Mutations in a minibinder against streptococcal ATP synthase subunit delta

The surface that the binder covers is mostly helical, with hydrophobic side chains at its center and polar and charged ones around the edge. It belongs to the delta subunit of the F0F1 ATP synthase from Streptococcus, possibly a single domain of that protein. All structures and outcomes here come from computation, and none is an experimental measurement.

Target sequence: MNKKNYRLIEQYAKSLVEIAIEKNIVAVIEEDIYSILTICHENHLVKYFADLSIASTNKIKLVRLFQKSQSEYLNNFLEIIIHNDRVAFLVPIFEKVLEHLSRQTNTFDVKVITAISLTPLQRERLLVLVAQKFNLKPRRLIEEIDEDLIGGFVISANNKVIDTSIRRQLQTLKMKLK

Starting binder, 72 residues: MEELEEFLENSEGNFEKLFYKYIEYVARHGSKRYRKISALVLLILREIFGDEYFYKLLKEKLKKYLEKEKKR

Predicted complex (target, then binder):
Amino acid sequence: MNKKNYRLIEQYAKSLVEIAIEKNIVAVIEEDIYSILTICHENHLVKYFADLSIASTNKIKLVRLFQKSQSEYLNNFLEIIIHNDRVAFLVPIFEKVLEHLSRQTNTFDVKVITAISLTPLQRERLLVLVAQKFNLKPRRLIEEIDEDLIGGFVISANNKVIDTSIRRQLQTLKMKLK
Amino acid sequence: MEELEEFLENSEGNFEKLFYKYIEYVARHGSKRYRKISALVLLILREIFGDEYFYKLLKEKLKKYLEKEKKR
């Protein structure tokens, strides 16, 4: 991504983030943007919006479907994107908005890697642990099974990691025995 | 799962049946708003790219659903 595009994406993203915080509609904006991004990725719209061989009227028709948002501010933001001919940047802008909103609200997805599926009680206890240890609000738990994990678990959120795996414990012991 | 696999094998060229099966899948996994917008996006893509692209895209989406169900 070149410098001009990065600055443009940041400019649009920060504008929407500021509105969401000022009007106290962060949760509504996040939900709508997450839904829109899911549709965009599942239907390959990122490449479609960037494709110069496709008529702008068809791209605009698709973007206007997303204007059924609960928030008039998001609907107006989408019209600004259309008016300024920035549909190709819609997905990167929205991804940046979600990134900024997570940091501003201290609310993050929690990823856990285990050898065996967690029980509902274990999931609940894990989220409490993460909230305390990482000093953040868990949004949801993304569970991944890695059968090659010898023992323990790996938890990550907001670039913080708790790694209790046997591999990590052996590495720690090896360093101490030097 | 068996019904979806059999449906995909027998649905060649039947775009309406594929579309309704996809809507059934989305109804189980999405919000009401997501379901409506997803359907409209697919119909617009059909208008732009034609029935063959629409059929291919629907089969791709239903095959991904099958893969998710096998992992559960």

The binder's third helix lies along the target's Ile39, Leu62, Leu65 and Phe66, while its fourth helix meets Glu42, Asn43 and His44. Mutated residues always belong to the binder. Each mutant is built on the running best and compared with it, beginning with the starting design.

(1) With valine in place of Tyr22, alanine in place of Glu47 and aspartate in place of Glu60, the predicted binding call is a loss. Glu47 forms a salt bridge with the target's Lys61, Glu60 hydrogen-bonds to the target's His44, and Tyr22 only grazes the target's Glu42. Alanine cannot pair with a charge and aspartate has a shorter reach, so both polar links may suffer. The mutant has no reliable modelled pose in which to check this.

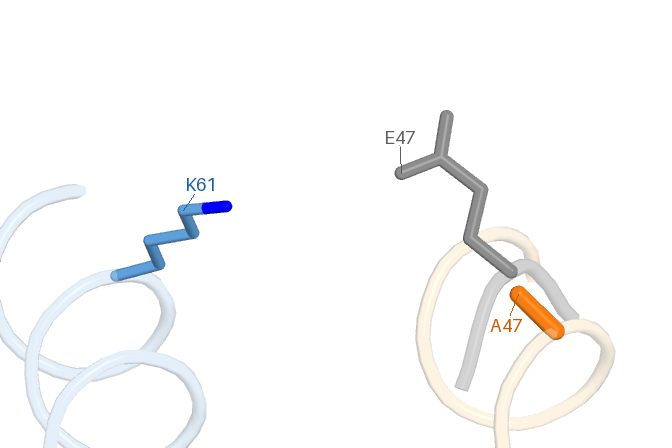
Alanine in place of Glu47 near the target's Lys61, with the old side chain gray, the new one orange and target residues blue. Throughout, dashed lines are the polar contacts of just the one model drawn; the text follows the consensus of the predictions, so the two can differ.

(2) The mutant with alanine in place of Gly13, valine in place of Ile48 and glutamine in place of Lys61 looks like a large step backward in predicted binding. Gly13 sits in a loop without lasting target contact, and Ile48 rests on the target's Asn58. The binder's Lys61 hydrogen-bonds to the target's Asn43 and to the backbone of Glu42. The mutant's position on the target is uncertain, and the cause cannot be assigned.

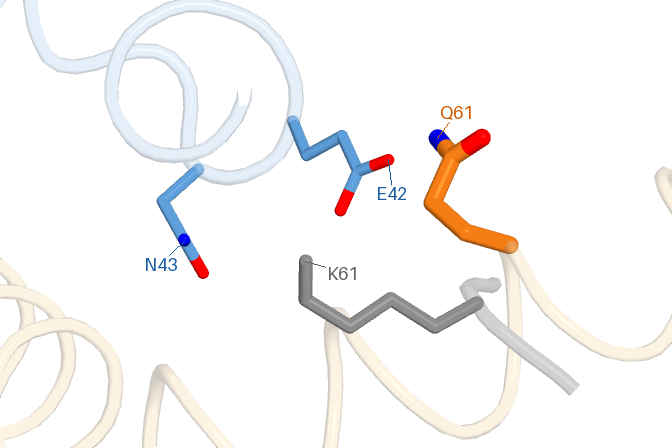
Glutamine in place of Lys61, overlaid on the earlier design's pose, with the target's Glu42 and Asn43.

(3) Isoleucine in place of Val41, phenylalanine in place of Leu45 and lysine in place of Glu47 are expected to leave the binder far less able to bind. Val41 sits against the target's Ile39, Asn43 and Leu62, and the binder's Leu45 against the target's Asn43 and Leu45. No dependable pose emerges. Larger side chains may crowd this central stretch, and the new lysine would face the like charge of the target's Lys61.

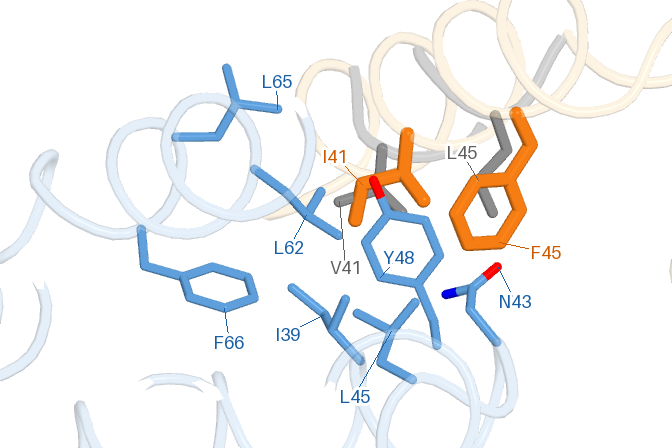
Isoleucine in place of Val41 and phenylalanine in place of Leu45, with target residues including Ile39, Asn43, Leu45 and Leu62.

(4) For valine in place of Ile44 and arginine in place of both Ile48 and Glu60, the computed call is a loss. Ile44 lies against the target's Lys61, Leu62 and Leu65, a patch that the smaller valine may cover less well. The arginines add positive charge near the target's Lys61 and His44. These are inferences, since the mutant cannot be placed with confidence.

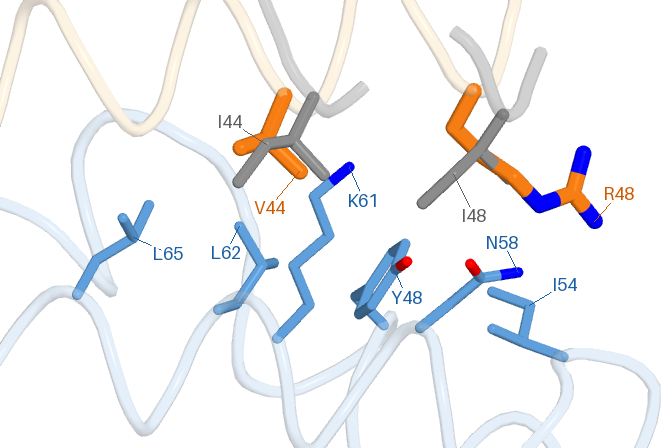
Valine in place of Ile44 and arginine in place of Ile48, with target residues including Asn58, Lys61, Leu62 and Leu65.

(5) Histidine in place of Tyr34, with tyrosine in place of Ser38, looks like a major setback for predicted binding. The binder's Tyr34 contacts the target's Thr38 and Ile39 and hydrogen-bonds to Glu42, while Ser38 just brushes Ile39. A bulky ring at position 38 might hold the helix off the surface, but there is no trustworthy pose and the two mutations are not separated.

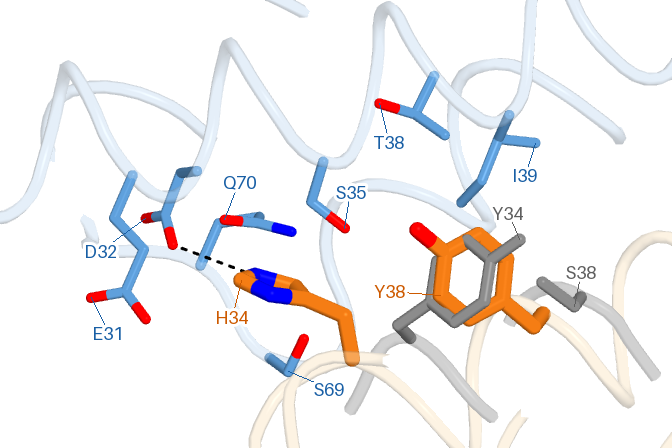
Histidine in place of Tyr34 and tyrosine in place of Ser38, with target residues including Ser35, Thr38 and Ile39.

(6) A mutant with histidine in place of Arg33, alanine in place of Leu45 and tyrosine in place of Glu60 is predicted to be much less able to bind. Arg33, early in the third helix, forms a salt bridge with the target's Asp32 and hydrogen-bonds to the backbone of Phe66 and Lys68. Histidine is shorter and largely uncharged, alanine gives up most of leucine's hydrophobic surface, and tyrosine removes the acid facing the target's His44. Any of these could explain why the mutant finds no clear pose.

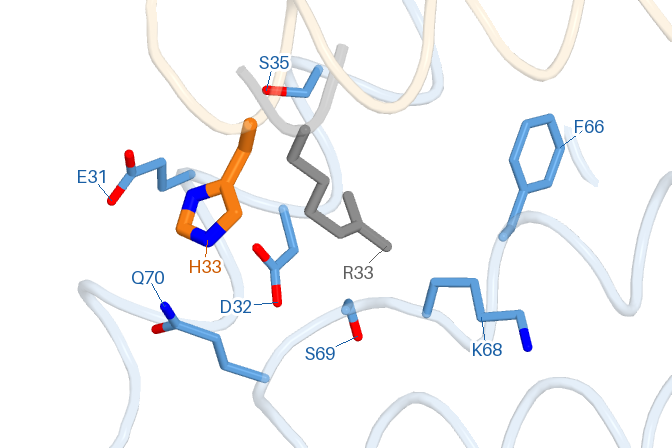
Histidine in place of Arg33, with target residues including Asp32, Phe66 and Lys68.

(7) The predicted call for lysine in place of Arg33 and asparagine in place of Lys61 is a large loss. Lysine keeps the charge at position 33 but lacks arginine's broad, hydrogen-bonding guanidinium group. Asparagine may be too short to keep the bonds from position 61 to the target's Glu42 and Asn43. The binding geometry is unresolved.

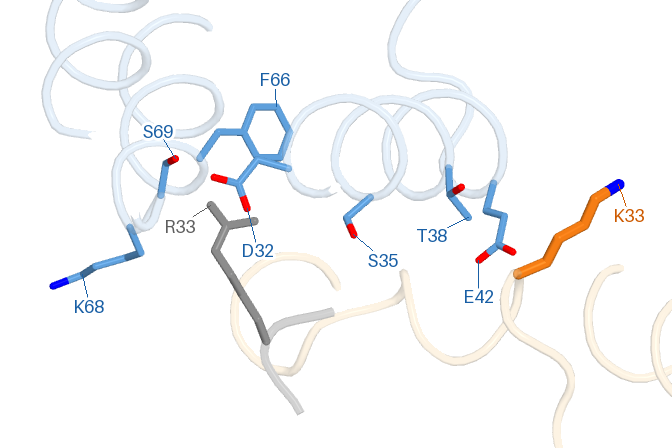
Lysine in place of Arg33, overlaid on the earlier design's pose, with target residues including Asp32, Phe66 and Lys68.

(8) Threonine in place of Arg33, valine in place of Leu45 and arginine in place of Ile48 together look like a long step backward in modelled binding. Threonine and valine are short and branch close to the backbone, so they may fall short of the target's Asp32 and Leu45, respectively. Arginine puts a charge where a hydrophobic side chain meets the target's Asn58. Again no reliable pose emerges, and the starting design remains the running best.

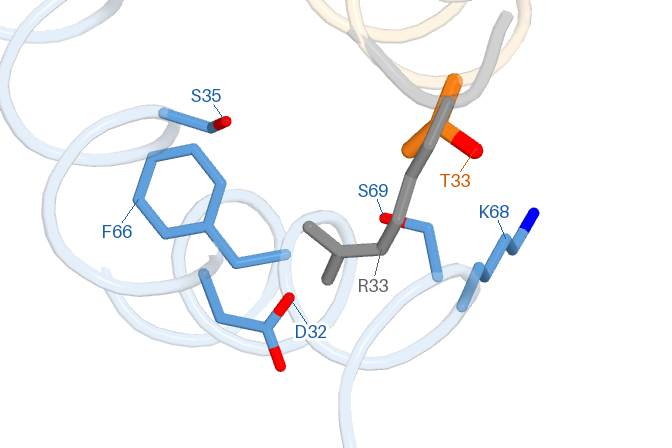
Threonine in place of Arg33, with target residues including Asp32, Phe66 and Lys68.

(9) Arginine in place of Gly30, histidine in place of Tyr34 and leucine in place of Ile44 are expected to leave the binder far better able to bind. His34 trades the hydrogen bond to the target's Glu42 for one to Ser35, and rests on Ser35, Thr38 and Ile39. Leu44 keeps isoleucine's partners, and Arg30 reaches from its loop to graze the target's Thr38 and Glu42. Elsewhere, Tyr22 gains a hydrogen bond to Glu42 and Ser38 settles against Ile39, although Arg33 loses its bond to the Lys68 backbone. No single mutation can take the credit, but histidine's presence here points suspicion at Tyr38 in mutant 5. All three are carried forward.

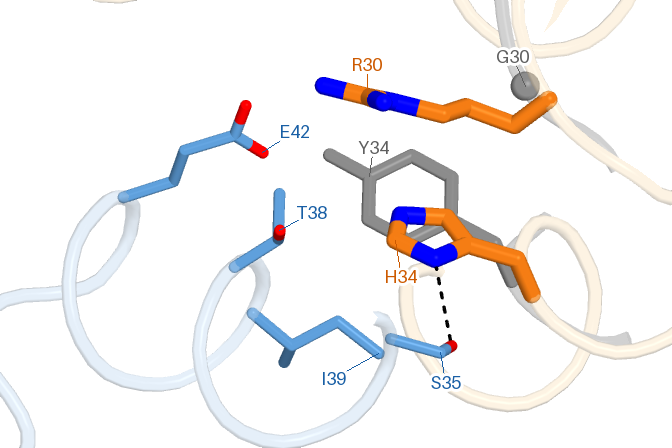
Histidine in place of Tyr34 and arginine in place of Gly30, with the target's Ser35, Thr38, Ile39 and Glu42.

(10) For leucine in place of both His34 and Glu60, the computed call is a large loss. Leu34 still touches the target's Ser35 and Ile39, but loses Thr38 and the hydrogen bond to Ser35. Leu60 makes no lasting contact, so the bond to the target's His44 also goes, and Ser38 no longer rests on Ile39. Both edge positions appear to suit polar side chains, though their shares of the loss are unknown.

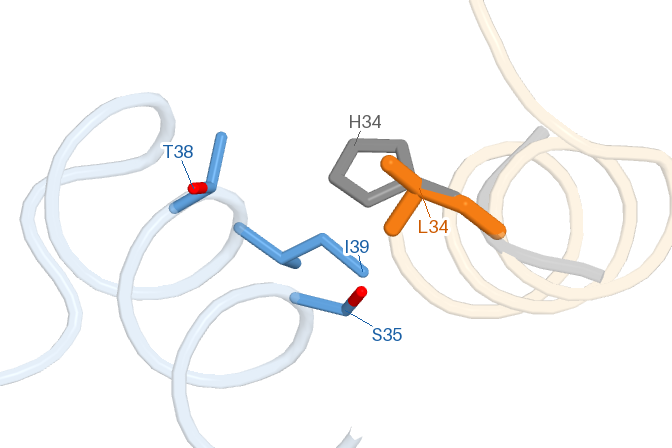
Leucine in place of His34, with the target's Ser35, Thr38 and Ile39.

(11) The mutant with lysine in place of Leu18 and alanine in place of Leu40 looks like an improvement in predicted binding. Position 18, in the second helix, has no persistent target contact before or after. Ala40 still meets the target's Leu65, so a small side chain seems sufficient there. Tyr22 loses its hydrogen bond to the target's Glu42, and the contacts do not explain the gain. This mutant becomes the running best.

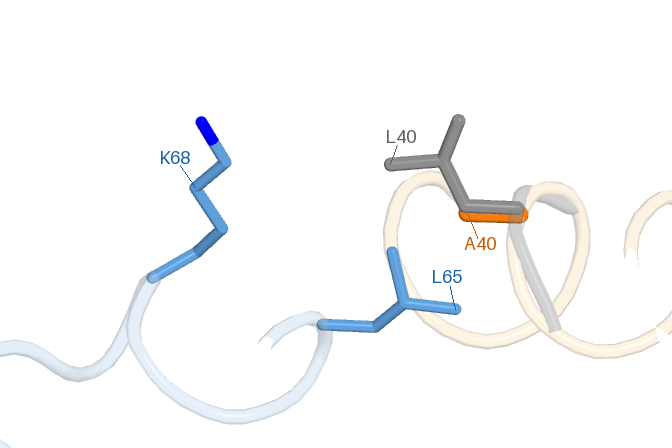
Alanine in place of Leu40, with the target's Leu65 and Lys68.

(12) Tyrosine in place of Arg33, threonine in place of Ala40 and phenylalanine in place of Lys71 are predicted to leave the binder less able to bind. In the running best, Arg33 again hydrogen-bonds to the target's Lys68 backbone and lies along Ser69 and Gln70. Tyr33 bonds to the Phe66 backbone instead and spreads over Asp32, Ser35, Ile36, Phe66, Lys68 and Ser69. Thr40 keeps the target's Leu65, and Phe71 rests on Ile145, which lysine only skims. The broader contact does not pay, perhaps because a ring replaces a positive charge near the acidic Asp32.

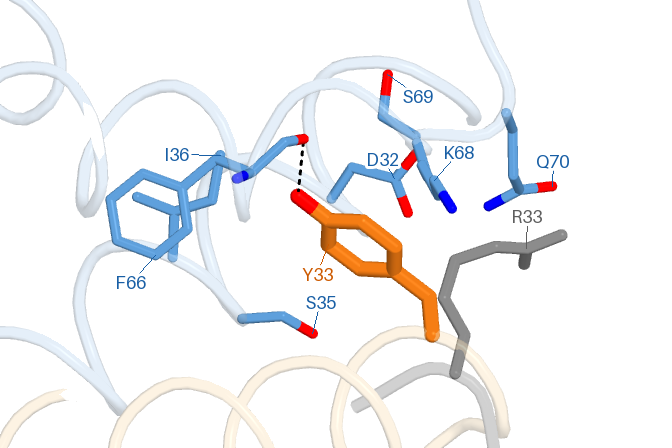
Tyrosine in place of Arg33, with target residues including Asp32, Ser35, Phe66 and Lys68.

(13) With valine in place of Ile48, asparagine in place of Lys61 and arginine in place of Lys71, the predicted call is a gain. Arg71, late in the fourth helix, lies against the target's Ile145, and Val41 picks up its contact with Leu62. Val48 keeps the target's Asn58 but releases Tyr48, Asn61 gives up the hydrogen bonds to Glu42 and Asn43, and Arg30 loses a salt bridge that it makes with Glu42 in the running best. The added packing may outweigh these losses. Val48 and Asn61 are tolerated in this setting despite appearing in mutants 2 and 7, and all three mutations are kept.

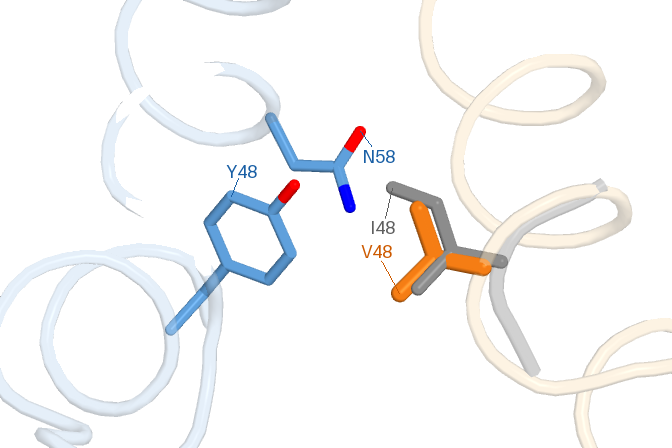
Valine in place of Ile48, with the target's Tyr48 and Asn58.

(14) Phenylalanine in place of Arg33, alanine in place of Val41 and tyrosine in place of Leu45 look like a severe setback for computed binding. Phenylalanine has no side-chain group to bond to the target's backbone, and alanine may leave a gap over Ile39 and Leu62. Tyrosine must fit where leucine meets the target's Asn43, Leu45 and Tyr48. No credible pose is available to test these ideas.

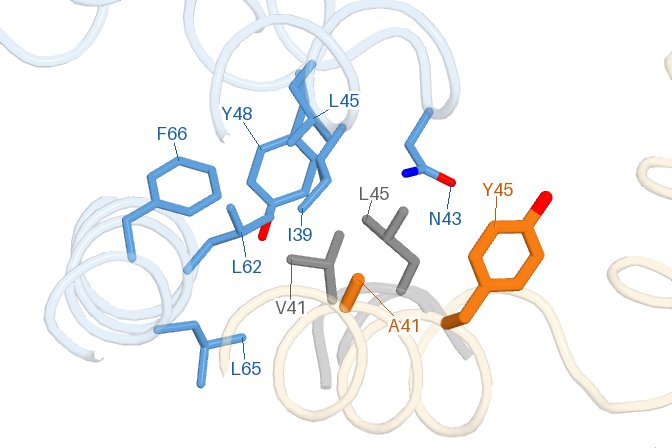
Tyrosine in place of Leu45 and alanine in place of Val41, overlaid on the earlier design's pose, with target residues including Ile39, Leu45, Tyr48 and Leu62.

(15) Isoleucine in place of Val41 and tyrosine in place of Arg71 are expected to leave the binder less able to bind. Ile41 keeps valine's partners and adds the target's Leu65 and Phe66, Tyr71 stays on Ile145, and Arg33 gains a salt bridge with Asp32. These contacts do not account for the decline, although isoleucine at position 41 and a ring at position 71 also accompany losses in mutants 3 and 12, respectively.

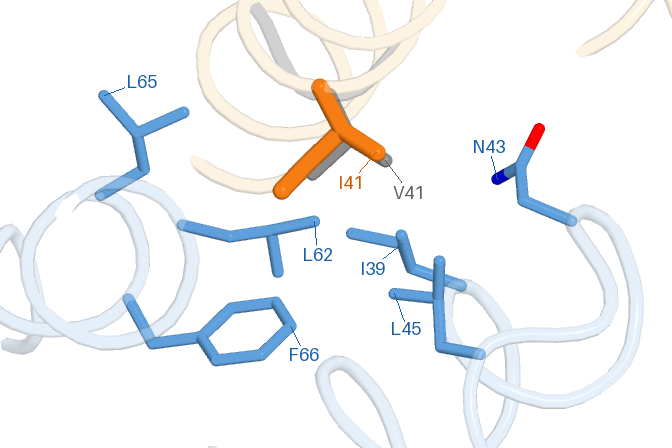
Isoleucine in place of Val41, with target residues including Ile39, Leu62, Leu65 and Phe66.

(16) The computed call for tyrosine in place of Phe49, glutamine in place of Glu60 and histidine in place of Arg72 is a large loss. Tyr49 still rests on the target's Tyr48 and Ile54, Gln60 still bonds to His44, and the terminal residue still only grazes Ser117. Elsewhere, Arg30 regains its salt bridge with the target's Glu42 and Val41 reaches Leu45, but Arg33 and Ile37 lose their contacts with Lys68, and Leu44 leaves Leu65. The third helix may shift, possibly to accommodate the new hydroxyl, and the lost charge at position 60 may also matter.

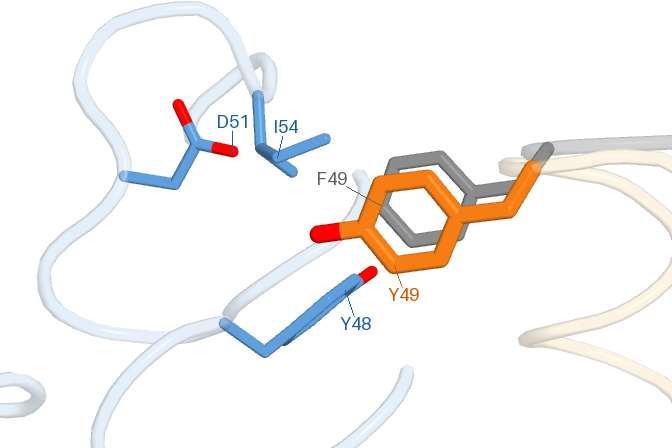
Tyrosine in place of Phe49, with the target's Tyr48, Asp51 and Ile54.

(17) The mutant with aspartate in place of Arg30, valine in place of Ile37 and tyrosine in place of Leu45 looks like a large step backward in predicted binding. Aspartate brings a like charge near the target's Glu42, and valine trims a side chain that lies against Ile39, Phe66 and Lys68. As in mutant 14, tyrosine at position 45 comes with no dependable pose, but it is never tested alone.

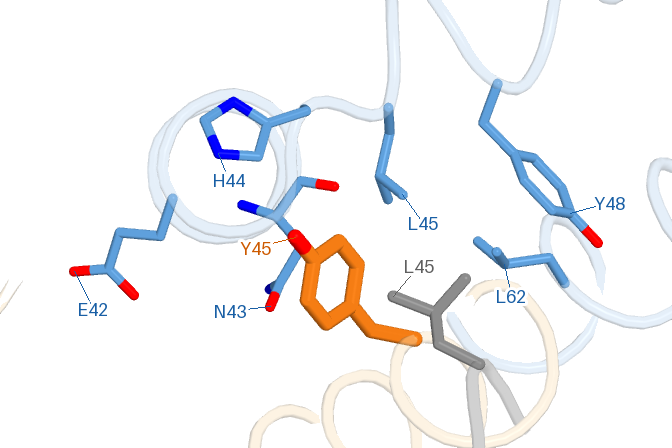
Tyrosine in place of Leu45, overlaid on the earlier design's pose, with target residues including Asn43, Leu45 and Tyr48.

The overall best is mutant 13, which combines the mutations of mutants 9, 11 and 13. Its modelled interface is confident, and it is predicted to bind far better than the starting design.

Final sequence: MEELEEFLENSEGNFEKKFYKYIEYVARHRSKRHRKISAAVLLLLREVFGDEYFYKLLKENLKKYLEKEKRR

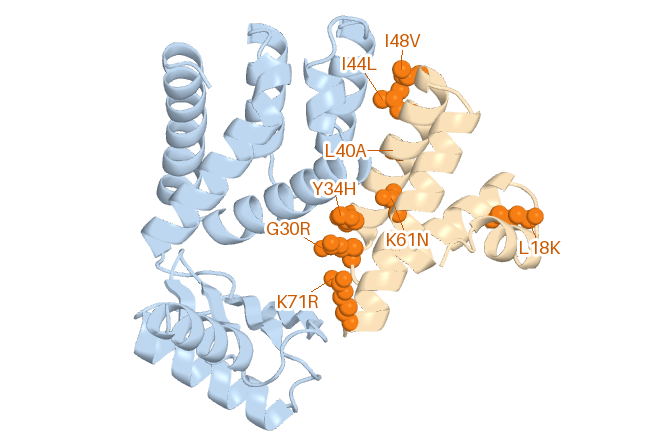
The final complex, with the target pale blue, the binder pale orange and side chains that differ from the start as orange spheres.

The predictions favor a helix that lays medium-sized aliphatic side chains along this target. The binder's Ile37, Val41, Leu44 and Leu45 cover the target's Ile39, Leu45, Leu62, Leu65 and Phe66, with Phe49 against Tyr48 and Ile54. Alanine suffices at position 40 and valine at 48. Around the edge, the favored residues are Arg33 at the target's Lys68 backbone, His34 at Ser35, Glu47 at Lys61, Glu60 at His44 and Arg71 at Ile145.

Every mutant that replaces Arg33, Val41, Leu45, Glu47 or Glu60 is predicted to bind less well, although mutations always come in groups and individual effects remain inferences. The predictions also weigh against new aromatic rings at positions 38 and 71, tyrosine at 49, and like charges facing the target's Lys61 or Glu42. Extra contact alone does not reliably improve predicted binding to this surface.